The target is a bacterial OB-fold domain-containing protein: MPAEDSAEKPLIQLREILSQTAEKGDATISGVVIKRISPGNYLIHDGTGTLEVDIPHHKLPPGGLLPHTPIRLQGVIQHDGNESLEIDVDTIHWSF

The starting design is a 90-residue minibinder: SEASEAEVRAEVKKLIKDMKKVLDEGKMTKEVGKNFIAQQKKILKKNPKAFKLYKSELEEARAKASSEKLREFVNKFILMVEAMEIDLQQ

Modelled complex:
């Protein structure tokens, strides 16, 4: 499967993370940036929910992620220590 | 200034027609996509009360889309409008 504009990792809906039904492991989220909440913390929307996502500074493009822009996040779904699921982001792509 | 409802509907129909043409001709690129995003932002910035009408027209276009590529592209634009709506509620 080509990997230029799409992930090799399975596409997961935010609802699955928010409802705690997503499988842990490799994941792709395809959505839109709502806004930056704080340095390295972004609110993301994919049509099924909204989620705050931490994105390490070194993984951001210069100037960070622009509000209301389409993106793909690739990473790993895991527990965050409060039994809530989170995504540990590895890479970010423009979603065109 | 504010655009009339007829003008907003016409702008959305033109936007969708142009997207379809570019996709059908195999000419969609990330740079062309950015131009479509800029057009959307201009329309919505000019008349922020148009969000519901604009979104409704996009949803109709998504339902009538002639190809999966057009449907997926239109869906991204719906998500952008929803992100703007959510942001404004904050």
């Amino acid at each position: 499967m080509p990997a230029e504009d799409s992930a090799e990792k399975p596409l997961i809906q935010l609802r699955e993370i928010l409802s705690q039904t997503a499988e842990k492991g490799d994941a792709t989220i395809s959505g839109v940036v709502i806004k930056r909440i704080s340095p390295g913390n972004y609110l993301i929307h994919d049509g099924t929910g909204t989620l705050e996502v931490d994105i390490p500074h070194h993984k951001l493009p210069p100037g960070g992620l622009l509000p209301h822009t389409p993106i793909r996040l690739q990473g790993v779904i895991q527990h965050d220590g409060n039994e809530s699921l989170e995504i540990d982001v590895d890479t970010i792509h423009w979603s065109f | 200034s504010e655009a009339s409802e007829a003008e907003v509907r016409a702008e959305v129909k033109k936007l969708i027609k142009d997207m379809k043409k570019v996709l059908d001709e195999g000419k969609m690129t990330k740079e062309v996509g950015k131009n479509f995003i800029a057009q959307q932002k201009k329309i919505l910035k000019k008349n922020p009360k148009a969000f519901k009408l604009y979104k409704s027209e996009l949803e109709e276009a998504r339902a009538k889309a002639s190809s999966e590529k057009l449907r997926e592209f239109v869906n991204k634009f719906i998500l952008m409008v929803e992100a703007m709506e959510i942001d404004l509620q904050q």

The site spans target strands and loops, with nonpolar surface at Val32, Ile34, Pro70, Trp94 and Phe96, and polar partners in His45, His68 and Ser95. The binder's helix 4 lies across the strands, while its helix 2 reaches Pro70, Trp94 and Phe96. All structures and binding outcomes here are computed, and none comes from an assay. Each mutant is built from and compared with the working design, the best so far, and every replacement is in the binder.

What does E82P+D87A do?

Result: Predicted affinity falls sharply. In the starting binder, Glu82 hydrogen-bonds to target His45 and Asp87 to target His68. The mutant cannot be placed reliably. Both polar side chains are gone and proline may also distort helix 4, so the cause is not isolated.

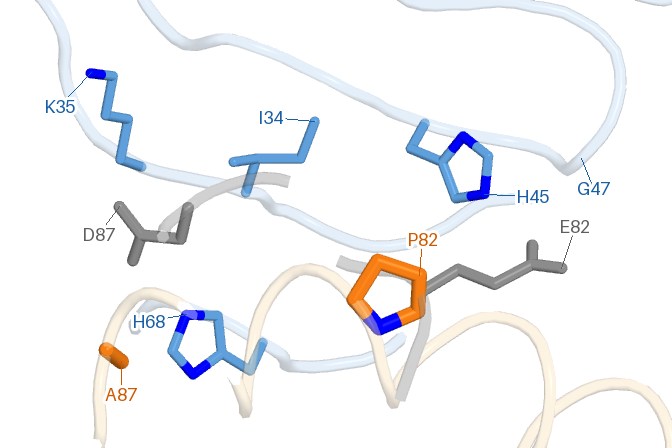
D87A and E82P are overlaid on the earlier pose, with old side chains gray, new ones orange, and target residues, including His45 and His68, blue. Only one of the repeated predictions is pictured each time, with dashes for its possible hydrogen bonds; some don't hold up in repeat predictions, and the text doesn't count them.

How does N75Q+F77N+M80V fare?

Result: It ranks better and becomes the working design. On helix 4, Val80 touches target Val32 and Pro70 as methionine did, while binder positions 75 and 77 have no stable contact before or after. Helix 2 gains contact with target Leu66 and His68, though binder Lys34 leaves target Trp94. The compact valine may let the binder settle differently, but any of the three replacements could contribute.

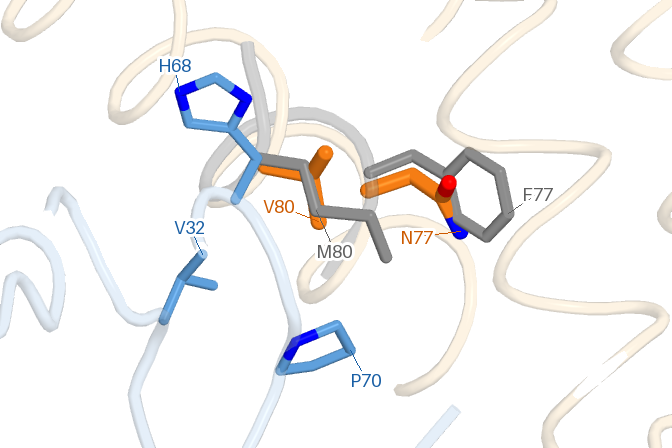
M80V and F77N are shown with target Val32, His68 and Pro70.

What follows from M28I+V80A?

Result: This mutant is expected to be a much weaker binder. Its loop residue 28 still meets target Phe96, but Ala80 only grazes target Val32 and His68 and no longer reaches Pro70. Alanine is probably too small to cover this nonpolar patch.

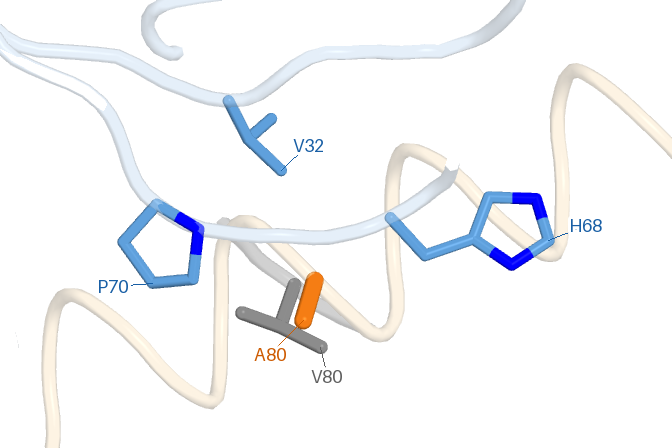
V80A is shown with target Val32, His68 and Pro70.

What about K41H+V80A+I86K?

Result: The calculation strongly disfavors it. Binder His41 gains a hydrogen bond to target His68, but the pose shifts and Ala80 trades target Val32 and Pro70 for His68. Binder Lys86 loses isoleucine's contacts with target Ile34 and His45. Poorer nonpolar packing along helix 4 is a likely cause.

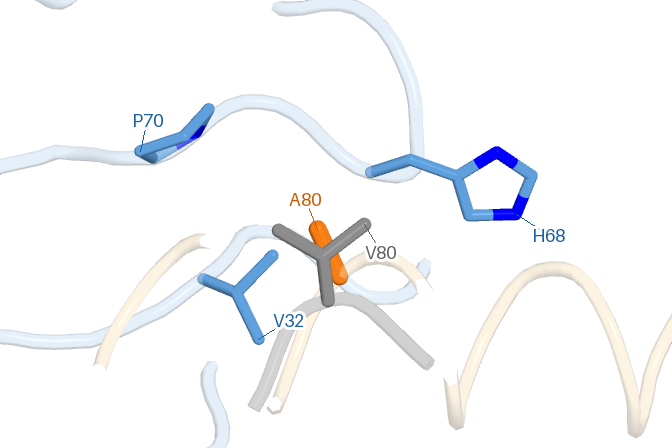
V80A appears alongside target Val32, His68 and Pro70.

How does M28F+K34R+M84Q compare?

Result: It ranks worse. Binder Phe28 and Gln84 retain their respective target partners, Phe96 and His68. On helix 2, Arg34 keeps target Leu66 but swaps Phe96 for Trp94, and binder Lys30 also leaves Phe96. Thinner coverage of that ring may matter.

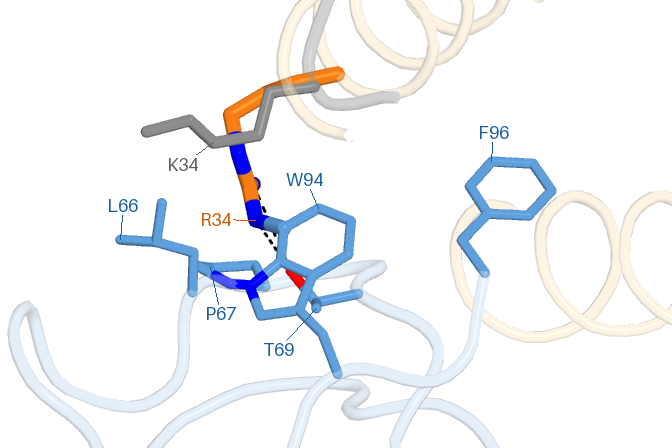
K34R is shown with target Leu66, Trp94 and Phe96.

What is the effect of K30M+E82L?

Result: Predicted affinity is about unchanged, and the pair is not kept. Binder Met30 rests against target Trp94 and Phe96 as lysine did. Binder Leu82 still touches target His45 without glutamate's hydrogen bond, and the backbone of binder Leu79 gains one to that histidine, perhaps compensating.

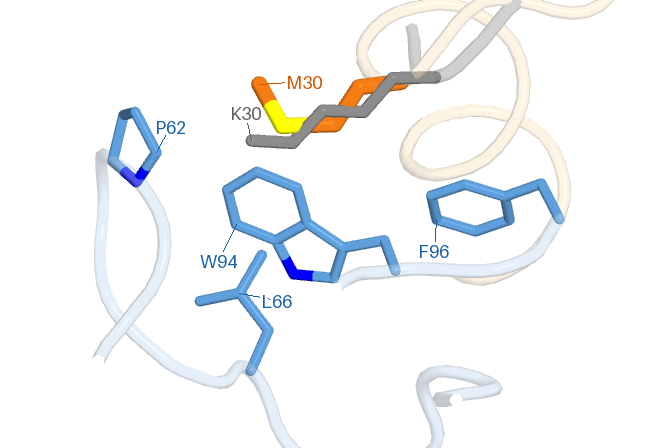
K30M is shown with target Leu66, Trp94 and Phe96.

What happens with K30I+A83M?

Result: The pair is predicted to be very harmful. On helix 4, Ala83 sits against target Val32 and Ile34, and methionine reaches His45 and His68 as well. However, the pose shifts, and binder residues 30 and 34 both lose target Phe96. The longer side chain may push the binder out of a close fit.

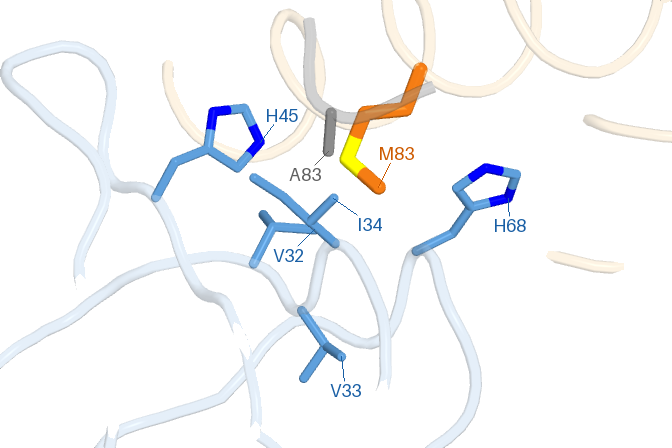
A83M is shown with target Val32, Ile34, His45 and His68.

Where does L79R+V80A+E82D rank?

Result: It ranks far worse, with no dependable model of the complex. In the working design, these helix 4 positions touch target Asp46, Val32, Pro70 and His45. Arginine might seem suited to Asp46, but any benefit could be outweighed by losing leucine's packing and shortening the other two side chains.

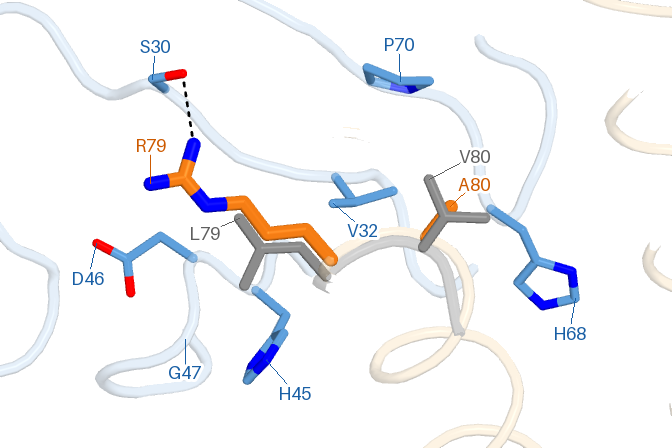
L79R and V80A are shown with target Val32, Asp46 and Pro70.

What does K30Y+K76Y do?

Result: Predicted affinity falls steeply. Binder Tyr30 leaves target Phe96 and hydrogen-bonds to the target backbone at Gly64 and Leu66. Binder Tyr76 bonds to target Ser30 in place of lysine's bond to the Ser95 backbone. Binder Lys41 and Glu82 lose packing on the target's histidines, suggesting that the rings are accommodated at a cost elsewhere.

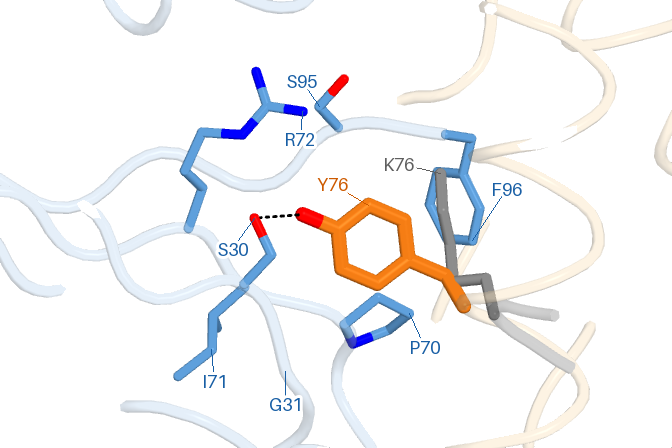
K76Y is shown with target Ser30, Pro70 and Ser95.

How does K30W+I37D+L79S fare?

Result: It is strongly disfavored by the calculation, and its placement is uncertain. Beforehand, binder Lys30 meets target Trp94 and Phe96, Ile37 meets target His68, Thr69 and Phe96, and Leu79 meets target Asp46. Burying aspartate's charge beside Phe96 is plausibly costly, though the bulky tryptophan and small serine may share the blame.

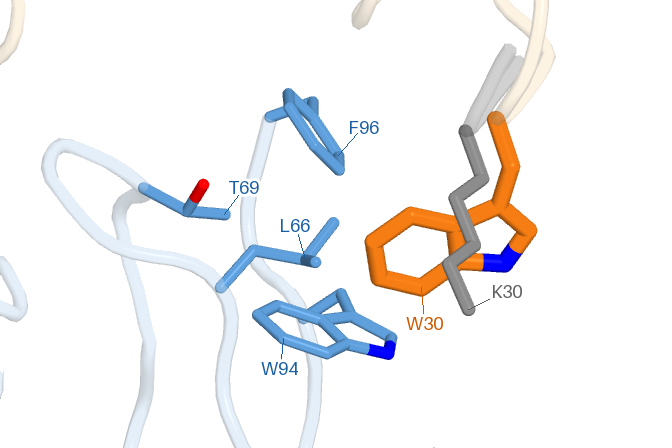
K30W is overlaid on the earlier pose, with target Leu66, Trp94 and Phe96.

What comes of I37W+E82K?

Result: A weaker binder is expected. Binder Trp37 keeps target Phe96 but exchanges His68 and Thr69 for Pro70. Binder Lys82 touches target His45 without hydrogen-bonding to it. The Leu82 mutant tolerates losing that bond, so tryptophan's bulk or the reversed charge seems a likelier cause.

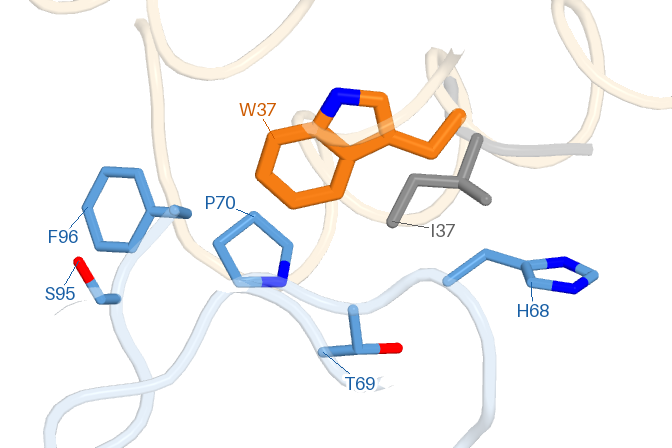
I37W is shown with target His68, Thr69, Pro70 and Phe96.

What about I37T+K76E+E82F?

Result: It ranks far worse, and no trustworthy pose emerges. Binder Glu76 cannot donate the hydrogen bond that lysine gives to the backbone of target Ser95. Binder Thr37 offers less nonpolar surface for target Phe96, and Phe82 has no polar group for target His45. Which change matters most is unresolved.

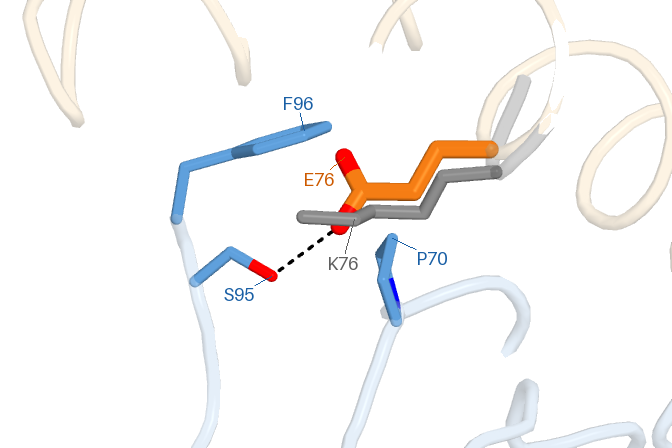
K76E is shown with target Pro70, Ser95 and Phe96.

What is the effect of E2L+R62K?

Result: The pair is predicted to be harmless but brings no clear gain and is not kept. Binder position 2, in a loop, and position 62, on helix 3, make no lasting target contact with either the old or the new side chains.

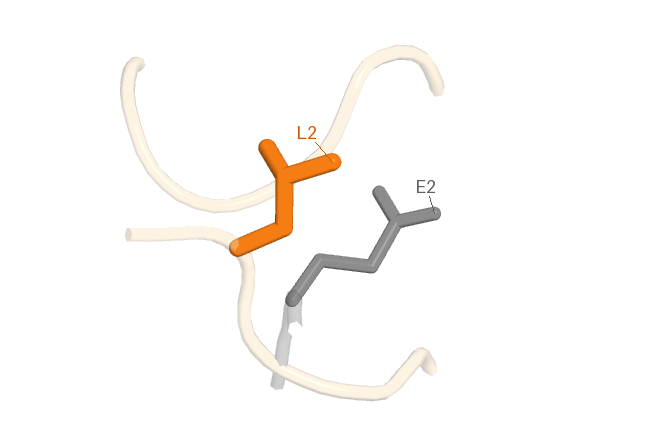
E2L is shown, with no target residue near enough to draw.

How does K76Y+V80Y compare?

Result: Predicted affinity falls a long way, and the binding geometry is unresolved. In the working design, Lys76 and Val80 lie a helical turn apart, both against target Pro70. Two large rings may crowd that spot, and lysine's bond to the target Ser95 backbone is given up.

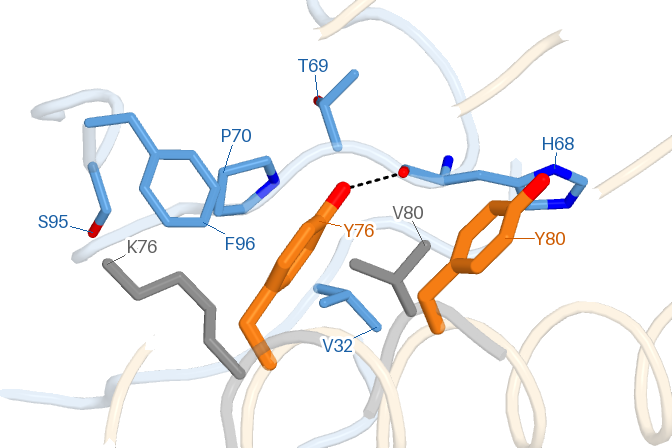
K76Y and V80Y are shown with target Val32, Pro70 and Ser95.

What happens with K30W+K76V+A83V?

Result: The combination is predicted to be harmful. In a shifted pose, binder Trp30 leaves target Phe96 for a broad patch including Pro61, Leu65 and Ile92. Binder Val76 lacks the bond to target Ser95, and Val83 trades target Val32 for His68. The tryptophan's new contacts apparently do not repay these losses.

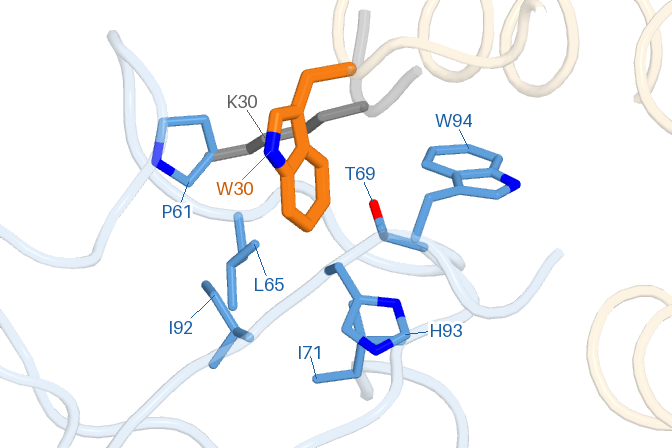
K30W is shown with the old binder overlaid on the new pose, among target Pro61, Leu65, Ile92 and Trp94.

Where does G33S+V80I rank?

Result: It ranks about level, so the working design stays. Binder Ile80 covers target Val32 and Pro70 like valine, suggesting room for a slightly larger branched side chain. On helix 2, Ser33 touches target Phe96 more fully than glycine, while neighboring binder residues lose contacts with target Trp94, Leu66 and His68.

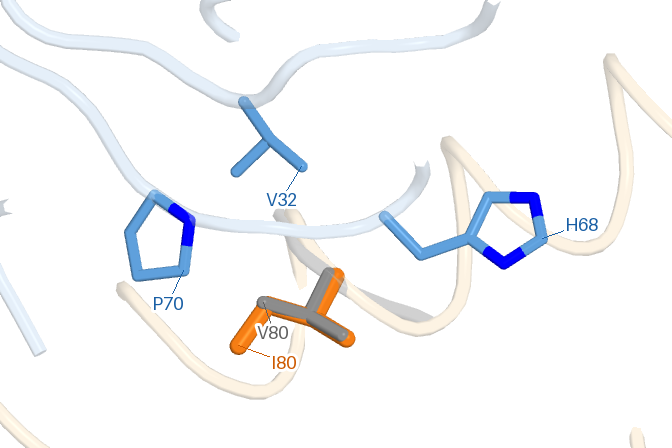
V80I is shown with target Val32, His68 and Pro70.

What does M28A+K34L do?

Result: Predicted affinity holds roughly steady, and neither replacement is carried forward. Binder Ala28 loses methionine's contact with target Phe96, while Leu34 keeps lysine's contacts with target Leu66 and Phe96. That lysine probably contributes more through its hydrocarbon chain than through its charge.

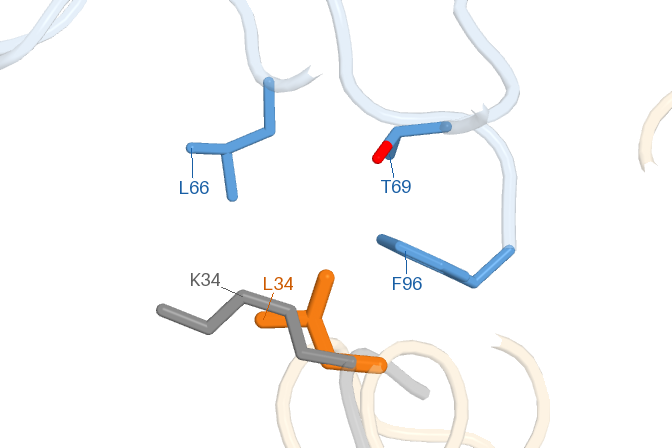
K34L is shown with target Leu66, Thr69 and Phe96.

How does K41R+L44V fare?

Result: It is expected to be a stronger binder and becomes the working design. On helix 2, Arg41 keeps lysine's packing against target His68 and adds a hydrogen bond, while position 44 has no stable contact either way. Binder Leu79 also gains target His45, and binder Leu88 gains target His68. Arginine's long reach and hydrogen-bond donors may explain the gain, but it is not tested alone.

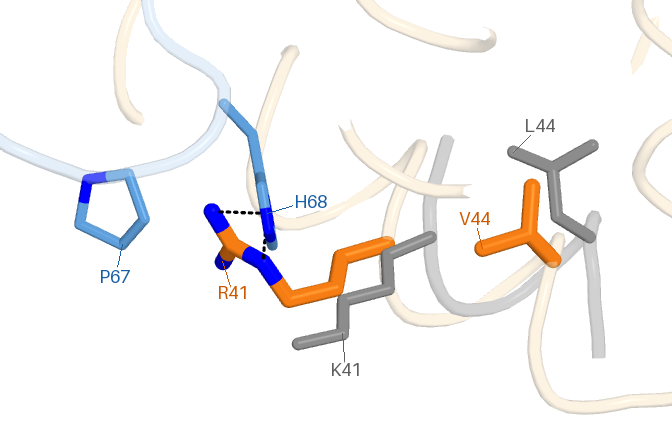
K41R and L44V are shown with target Pro67 and His68.

The best design overall carries K41R+L44V+N75Q+F77N+M80V, ranks far better than the start and has a confidently predicted interface: SEASEAEVRAEVKKLIKDMKKVLDEGKMTKEVGKNFIAQQRKIVKKNPKAFKLYKSELEEARAKASSEKLREFVQKNILVVEAMEIDLQQ

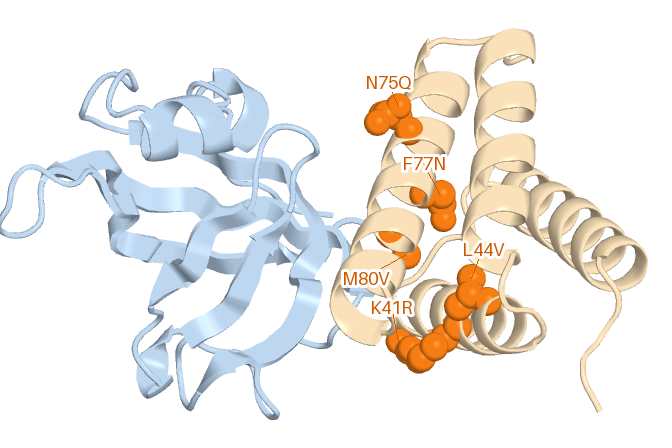
The final complex has the target in pale blue and the binder in pale orange, with side chains that differ from the start as orange spheres.

For this target, the predictions favor a close-fitting helix 4. That means a medium, branched nonpolar residue at binder position 80, valine or isoleucine, over target Val32 and Pro70, and a small alanine at 83 against target Val32 and Ile34. Binder Leu79 and Ile86 extend the packing to target His45. Around this core, binder Lys76 hydrogen-bonds to the target backbone at Ser95 and Phe96, and binder Arg41 and Asp87 bond to target His68. Binder position 82 can meet target His45 with glutamate or leucine.

On helix 2, the predictions favor aliphatic surface against the target's Trp94 and Phe96 region: isoleucine at binder position 37, lysine or methionine at 30, and lysine or leucine at 34. They disfavor mutants with large rings at binder positions 30, 37, 76 or 80, alanine at 80, larger residues at 83, polar residues at 37 or 79, proline at 82, or no lysine at 76. Because every mutant combines replacements, these preferences are inferred from patterns rather than established one residue at a time.